# Shaping a minibinder against Clostridium FliT

The starting design is a 76-residue minibinder that lays its second helix across the helices of FliT, a flagellar protein from Clostridium. All the structures here are modelled, and each judgment about binding comes from a computed assessment of the interface rather than from an experiment.

Target sequence: MLYEFLKEYRDLNMNIINALNDDNIDLVEELLNKKDKLIKKIETIEYSKQEFKKIVLDLKLNESEKMLNQLSMVKKQEYRKEINSINKGKNANRIYGNTRKNIFLEKFI

Starting binder sequence: SLEEAKARLEAMRELAKKLAESEDVDPSAAAYALLILAFTIPSLELQIVIREYLEQRRAAKKEEKKEGGPKKKPKN

Predicted complex (target, then binder):
């Protein structure tokens, strides 16, 4: 059962990567919830460290996890830029934006 | 849900810390520690980033409504 769950874990990572590339943020949230539930199922299975490590190597889970983490860092930056661009486009005074925040930090630190 | 994700992340980090400090770990706990460190914590961190982004989009939408007046303002 552990092998089947860890294979599902790998497939879920790839689905999350695809959803991030599509900027389907609602799907990403759904898939991450499914990933969390899958991890909880894996926690109920009794296995050895050696068995777990062998399956991780066989399915190359570390590689898919690294790919997902790298993409997530890039997408986080893109989403933050997009939010800042939206705020500028609304003509709202960006007083509580980065400039106000930086002045406050310099004063107290 | 954002608060839930943050609470889960904090709980997982505390558990990982306890397991890292334990010198006498049975095989089940060792496998669980590997799962937590390798998979759970980064997954929760991503969930928090995604949910914070969604909250920021929602806040930007409210700011648009505030500039245009009340949402229930009859436009026509």
């Amino acid at each position: 059962m552990l092998y089947e769950f860890l294979k599902e874990y790998r497939d879920l990572n790839m689905n999350i990567i695809n959803a991030l590339n599509d900027d389907n943020i609602d799907l990403v949230e759904e898939l991450l919830n499914k990933k969390d539930k899958l991890i909880k199922k894996i926690e109920t299975i009794e296995y050895s460290k050696q068995e777990f490590k062998k399956i991780v190597l066989d399915l190359k889970l570390n590689e898919s996890e690294k790919m997902l983490n790298q993409l997530s860092m890039v997408k986080k930056q893109e989403y933050r830029k997009e939010i800042n661009s939206i705020n500028k486009g609304k003509n709202a005074n960006r007083i509580y934006g980065n400039t106000r925040k930086n002045i406050f930090l310099e004063k107290f630190i | 849900s954002l608060e839930e994700a943050k609470a889960r992340l904090e709980a997982m980090r505390e558990l990982a810390k306890k397991l890292a400090e334990s010198e006498d770990v049975d095989p089940s706990a060792a496998a669980y520690a590997l799962l937590i460190l390798a998979f759970t914590i980064p997954s929760l961190e991503l969930q928090i980033v995604i949910r914070e982004y969604l909250e920021q989009r929602r806040a930007a939408k409210k700011e648009e409504k505030k500039e245009g007046g009340p949402k229930k303002k009859p436009k026509n």

Early in that helix, the binder's Leu34, Leu35 and Phe39 gather around the target's Phe52. In the middle, binder Leu46 and Gln47 rest on target Leu32, and farther along, binder Tyr53 meets target Ile25, Tyr79 and Ile83. Salt bridges join binder Arg51 to target Glu29, and Arg8, on the binder's first helix, to target Asp36.

Each variant is made from the parent, the best design so far, and compared with it. Its mutations, all in the binder, carry forward only if it ranks better.

## Along the second helix

What happens when tyrosine 32 goes to phenylalanine and leucine 54 to isoleucine? The variant ranks about level with the parent. Without its hydroxyl, the ring at 32 leaves the target's Glu43 for Tyr47 and Phe52, while Ile54 touches the same target residues as the leucine, Ile25 and Glu29. The binder shifts, gaining some contacts and losing others, and the exchanges appear to cancel.

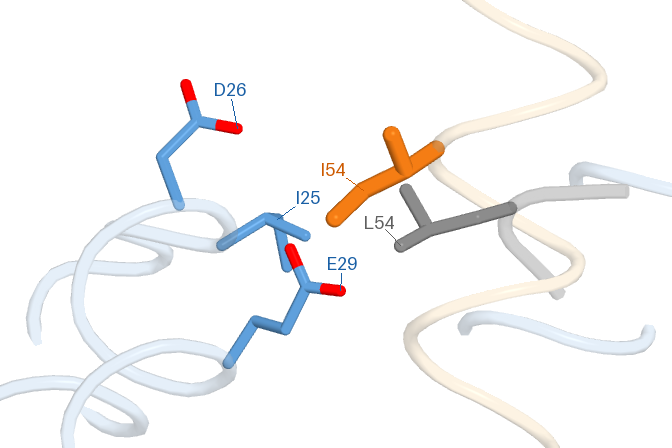
Leucine 54 to isoleucine beside the target's Ile25, Asp26 and Glu29, with the old side chain in gray, the new one in orange and target residues in blue. Dashes in these pictures mark polar contacts in a single prediction; the text follows the consensus of the predictions, so the two can differ.

How does valine 49 to phenylalanine fare? It ranks better, and this variant becomes the parent. Valine reaches only the target's Lys76, whereas the ring also lies against Tyr79 and Arg80. Lysine and arginine have long hydrocarbon stems beneath their charges, so with the tyrosine they probably offer a broad surface that valine is too short to cover. Next door, binder Ile50 picks up a contact with target Glu29.

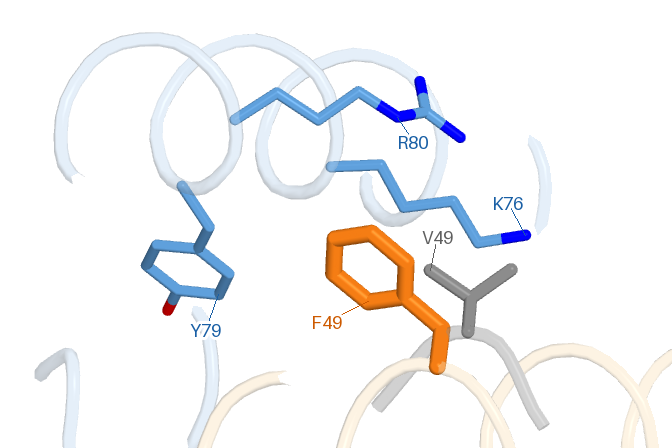
Valine 49 to phenylalanine, with the target's Lys76, Tyr79 and Arg80.

And leucine 44 to arginine, together with phenylalanine 49 to tryptophan? This pair ranks worse, and the modelled complex has no reliable arrangement. In the parent, Leu44 only grazes the target's Asp36, while Phe49 covers Lys76, Tyr79 and Arg80. Tryptophan may be too bulky, or the new charge may be disruptive, but without a trustworthy structure neither can be blamed.

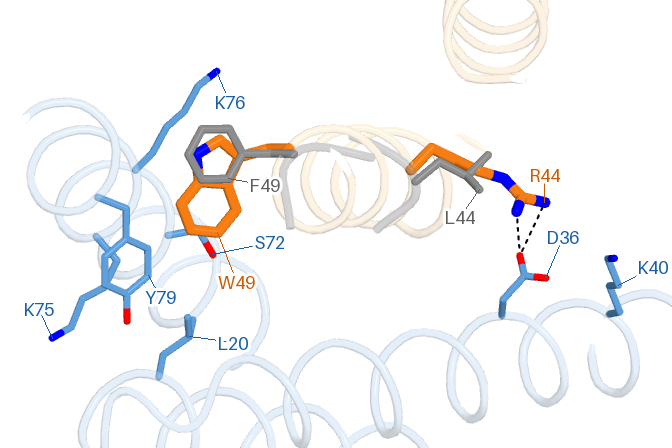
Phenylalanine 49 to tryptophan and leucine 44 to arginine, with target residues including Asp36, Lys40, Lys76 and Tyr79.

## Around the target's Asp36 and Glu65

What comes of changing arginine 8 to glutamine and alanine 38 to leucine? The result ranks below the parent. Glutamine removes a positive charge from beside the target's Lys40, but it also gives up the salt bridge to Asp36 and most of the packing on that lysine. Where alanine brushes the target's Glu65, Leu38 skims Tyr9, Phe52, Asn62 and Glu65 without settling on any. The lost bridge is a plausible cause, though the leucine may share responsibility.

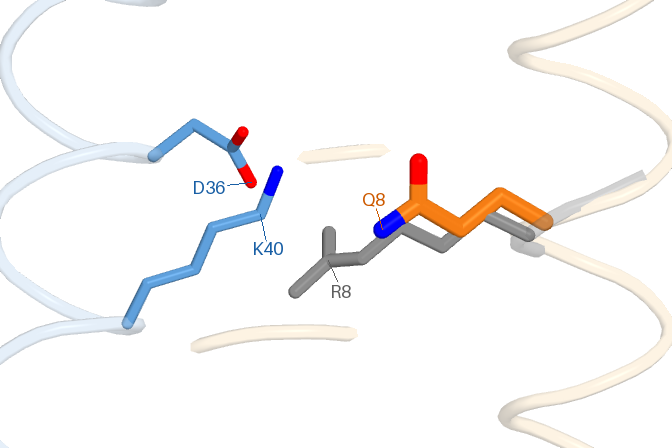
Arginine 8 to glutamine, near the target's Asp36 and Lys40.

## Between the target's Ile25 and Tyr79

Where do isoleucine 50 to phenylalanine and tyrosine 53 to methionine leave the design? It ranks worse. Phe50 keeps the target's Val28 but trades Ile25 and Glu29 for Leu20 and Tyr79. Met53 still touches target Tyr79 and Ile83, yet loses Ile25 and, having no hydroxyl, the hydrogen bond to Glu82. Binder Phe49 also parts from Tyr79, which suggests that the new ring at 50 competes with it for space.

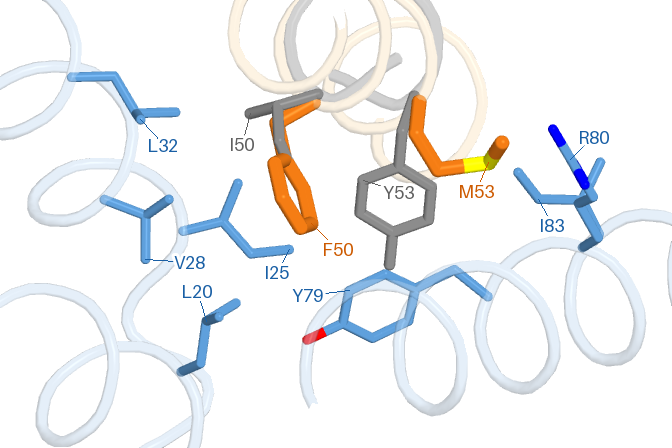
Isoleucine 50 to phenylalanine and tyrosine 53 to methionine, with target residues including Ile25, Val28, Tyr79 and Ile83.

## The middle of the helix and its flanks

What is the effect of threonine 40 to isoleucine? The ranking hardly moves. Threonine lightly touches the target's Ile39 and Glu43, and isoleucine makes firmer contact with Ile39. The two hydrophobic side chains are a natural match, but the added contact seems too small to matter.

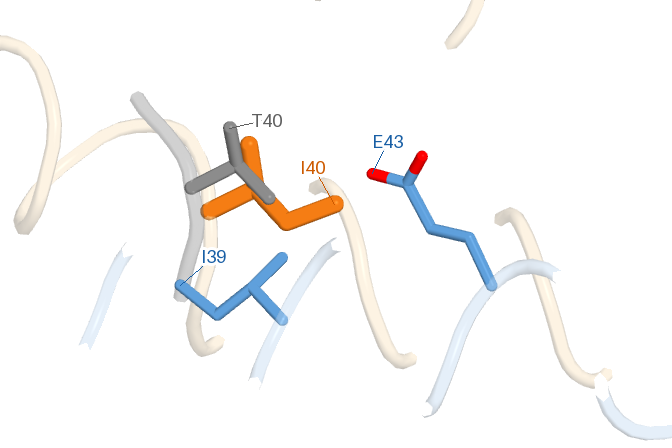
Threonine 40 to isoleucine, beside the target's Ile39 and Glu43.

How about serine 28 to alanine with phenylalanine 49 to leucine? The variant ranks worse, and its placement on the target is too uncertain to read. Ser28 has no lasting target contact in the parent, so suspicion falls on losing the ring that spans target Lys76, Tyr79 and Arg80. An indirect effect of the alanine cannot be excluded.

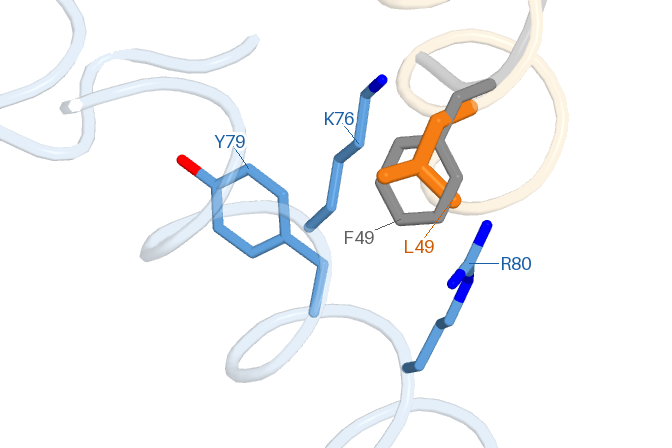
Phenylalanine 49 to leucine, with the target's Lys76, Tyr79 and Arg80.

## Around the target's Tyr9 and Glu65

What follows from phenylalanine 39 to tyrosine and glutamate 63 to aspartate? Together they rank much as the parent does. Tyr39 stays against the target's Tyr9, Phe52 and Glu65, dropping Leu61 and adding a hydrogen bond to Asn62. In the binder's loop, the shorter Asp63 keeps the salt bridge to target Lys90 but no longer packs against it. Both mutations preserve most of the old chemistry, which may be why little changes.

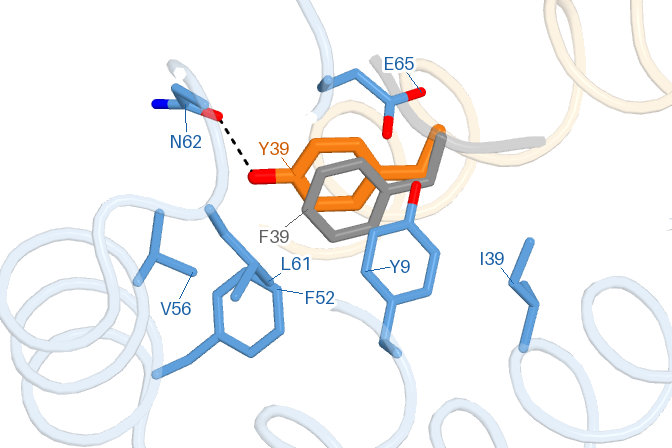
Phenylalanine 39 to tyrosine, among target residues including Tyr9, Phe52, Leu61 and Asn62.

What if proline 42 goes to valine and glutamate 45 to tyrosine? The design ranks lower. Valine presses on the target's Glu65, which proline only brushes, while Tyr45 finds no steady partner in place of glutamate's faint contact with target Lys76. The binder moves, pulling its Leu46 off target Leu32 and Ser72 and its Phe49 off Arg80. New contacts elsewhere apparently fail to make up for this.

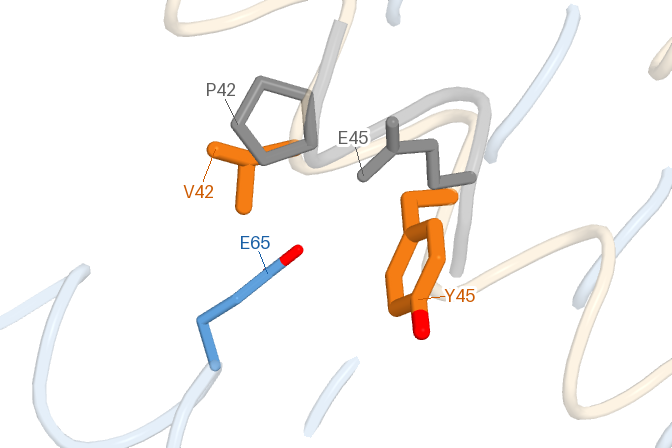
Proline 42 to valine and glutamate 45 to tyrosine, with the target's Glu65 and the old binder laid onto the new pose.

## Charges and side-chain size along the helix

How do serine 28 to leucine and leucine 54 to arginine compare with the parent? They rank about the same. Position 28 stays clear of the target. Arg54 retains leucine's contacts with target Ile25 and Glu29 and adds salt bridges to Asp26 and Glu29, while binder Ile50 loses touch with Glu29. A positive charge complements this acidic patch, so the contacts do not readily explain the lack of a gain.

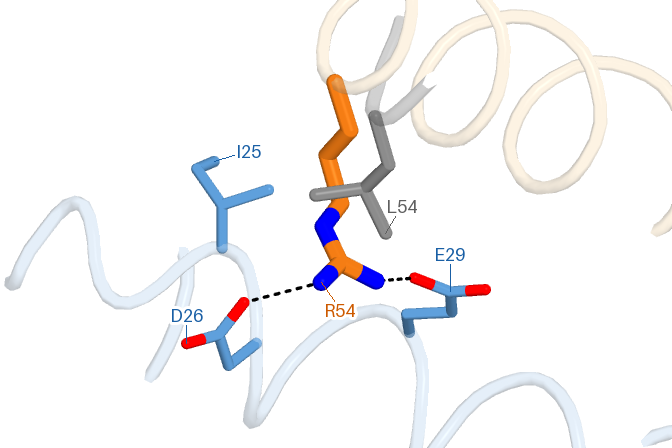
Leucine 54 to arginine, facing the target's Ile25, Asp26 and Glu29.

What results from phenylalanine 39 to lysine with proline 42 to glycine? This variant ranks worse. Lys39 keeps the target's Tyr9 but loses Phe52, Leu61 and Glu65, and Gly42 lacks even proline's light contact with Glu65 and Asn69. The binder shifts, and its Leu46, Tyr53 and Leu54 each lose a contact. A charge is probably unwelcome in these largely hydrophobic surroundings, and glycine may loosen the helix.

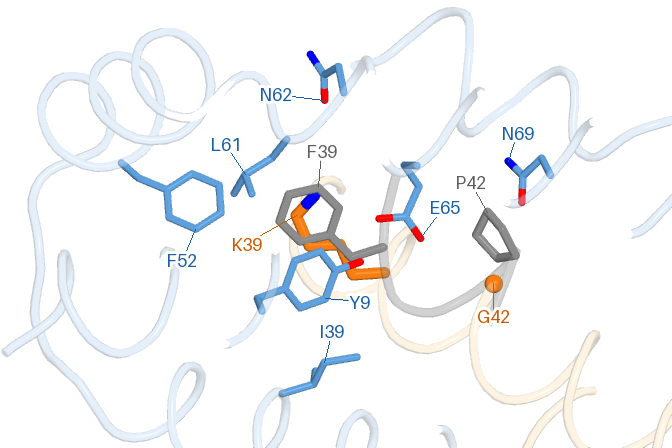
Phenylalanine 39 to lysine and proline 42 to glycine, with target residues including Tyr9, Phe52, Leu61 and Glu65.

What about aspartate 26 to serine combined with phenylalanine 49 to valine? The combination ranks beneath the parent. Binder position 26 lies in a loop and has no steady target contact either way. Val49 once again reaches only the target's Lys76, leaving Tyr79 and Arg80. Since this reverses the earlier single mutation, the missing ring is the likely cause.

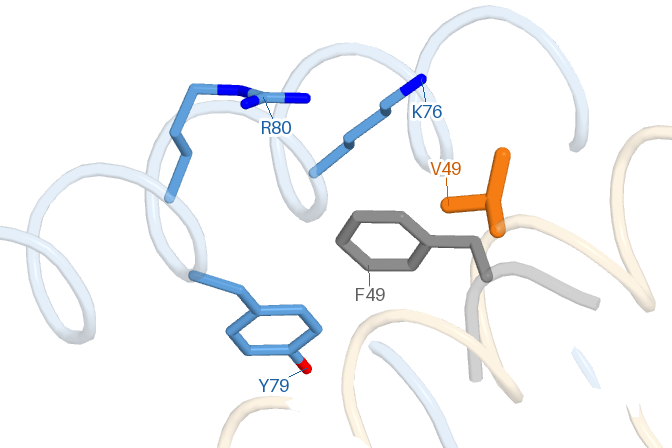
Phenylalanine 49 to valine, beside the target's Lys76, Tyr79 and Arg80.

## Around the target's Glu82 and Glu29

How does the design respond to glutamate 45 to leucine and arginine 57 to lysine? It ranks worse. Leu45, like the glutamate, only grazes the target's Lys76, and it removes a negative charge near that lysine. Lys57 turns arginine's slight contact with target Glu82 and Ile83 into a salt bridge with Glu82, but binder Tyr53 stops packing on that glutamate. An exposed salt bridge may be poor compensation for these changes.

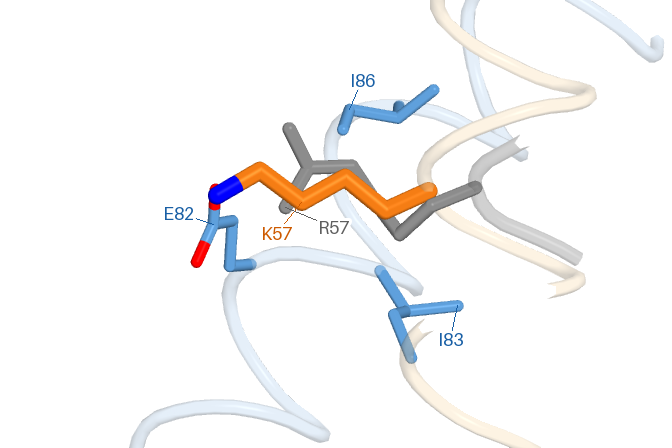
Arginine 57 to lysine, with the target's Glu82, Ile83 and Ile86.

What do leucine 54 to lysine and glutamate 67 to asparagine bring? The pair ranks better, and both mutations pass into the new parent. Lys54 keeps leucine's contact with the target's Ile25 and replaces packing on Glu29 with salt bridges to Asp26 and Glu29. Position 67, in the binder's loop, has no steady target contact before or after. Arginine made the same bridges without a gain, so they cannot be the whole explanation. Lysine's slimmer shape, or the loss of a negative charge at 67, may contribute.

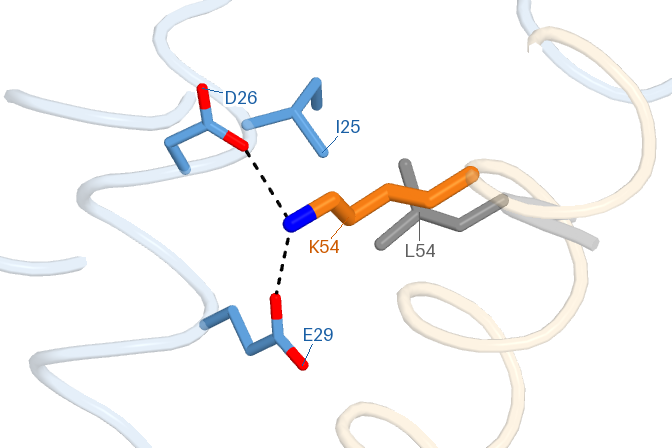
Leucine 54 to lysine, facing the target's Ile25, Asp26 and Glu29.

Where does isoleucine 50 to valine land? It ranks alongside the parent. The shorter side chain lets go of the target's Ile25 and Val28 and touches Glu29 instead. Binder Tyr53 and Lys54 still cover Ile25, which perhaps makes the loss tolerable.

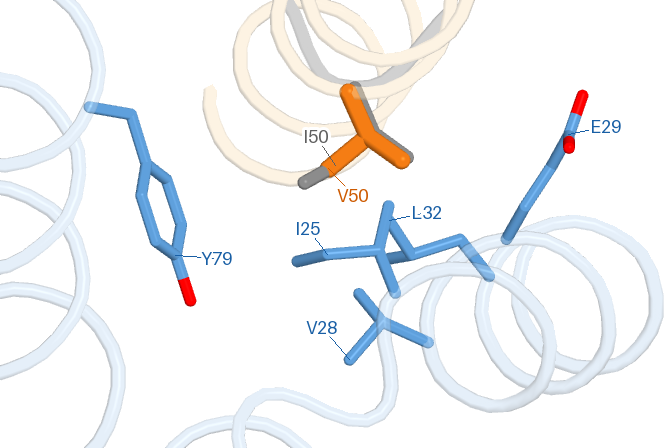
Isoleucine 50 to valine, among target residues including Ile25, Val28 and Glu29.

## Beside the target's Ile83 and Ile39

And glutamine 56 to methionine? The ranking is essentially unchanged. Both side chains rest on the target's Ile83, for which methionine is the more hydrophobic partner. The binder shifts, however, and its Ala31, Leu34 and Leu35 lose contact with target Tyr47, Phe52 and Ile42, respectively, possibly offsetting any local benefit.

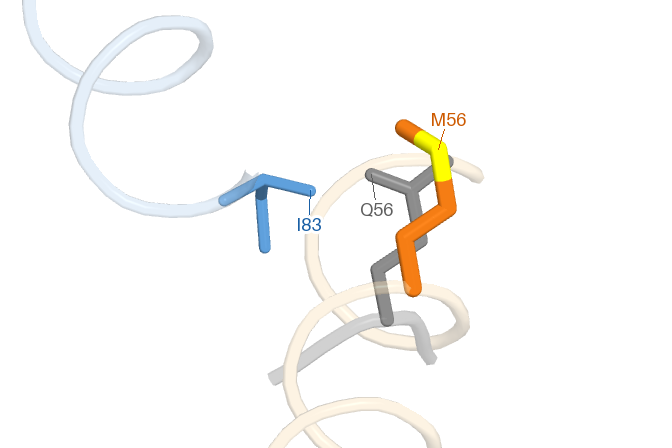
Glutamine 56 to methionine, next to the target's Ile83.

What happens with phenylalanine 39 to leucine and serine 43 to methionine? This variant ranks far better, and both mutations are kept. Leu39 holds on to the target's Tyr9 and exchanges Phe52 and Leu61 for Ile39 and Leu105. Serine at 43 touches only target Lys35, whereas methionine stretches across Lys35, Asp36 and Ile39. Nearby, binder Tyr32 leaves target Glu43 to pack on Tyr47 and hydrogen-bond to its backbone, and binder Ile36 gains target Ile42, although Ala31 and Leu34 each lose a contact. The two new side chains plausibly form a snug hydrophobic cluster around the target's Ile39, but neither is tested alone.

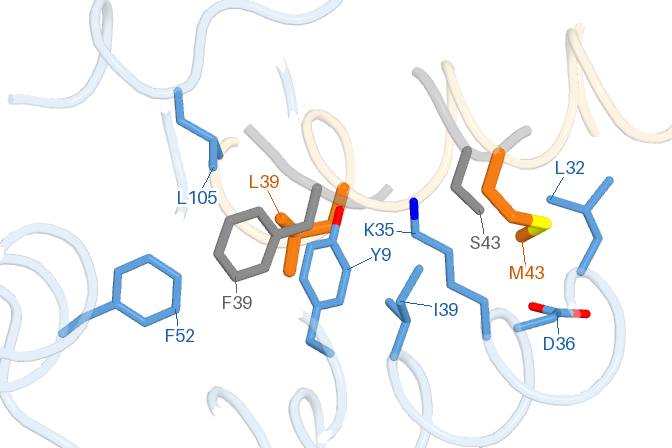
Phenylalanine 39 to leucine and serine 43 to methionine, with target residues including Tyr9, Lys35, Asp36, Ile39 and Leu105.

## The resulting design

That variant is the best overall. It carries Leu39, Met43, Phe49, Lys54 and Asn67, ranks far better than the starting design, and has a confidently predicted interface.

Final binder sequence: SLEEAKARLEAMRELAKKLAESEDVDPSAAAYALLILALTIPMLELQIFIREYKEQRRAAKKEEKKNGGPKKKPKN

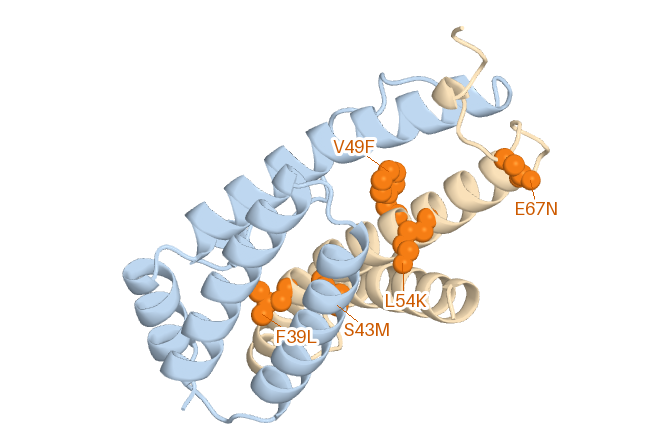
The whole final complex, with the target in pale blue, the binder in pale orange and the side chains that differ from the start as orange spheres.

## What FliT wants from a binder

The predictions favor a long helix with hydrophobic side chains along its contact face and charges at the edges. The clearest single preference is phenylalanine at binder position 49, spread over the target's Lys76, Tyr79 and Arg80. Variants with valine, leucine or tryptophan there all rank lower. The largest gain comes from leucine at 39 and methionine at 43 together, around the target's Ile39. Lysine at 54, facing target Asp26 and Glu29, is favored in company with Asn67.

The best model also retains binder Leu46 on target Leu32 and Ser72, a modest branched side chain at 50, Tyr53 hydrogen-bonded to target Glu82, and Arg8 paired with target Asp36.

On the evidence of paired mutations, the predictions discourage a charge at 39, a large ring at 50 combined with loss of Tyr53, removal of the Arg8 bridge, and replacement of Pro42 or Glu45. Simply making position 40 or 56 more hydrophobic brings no predicted gain, and a new salt bridge does not by itself ensure stronger predicted binding.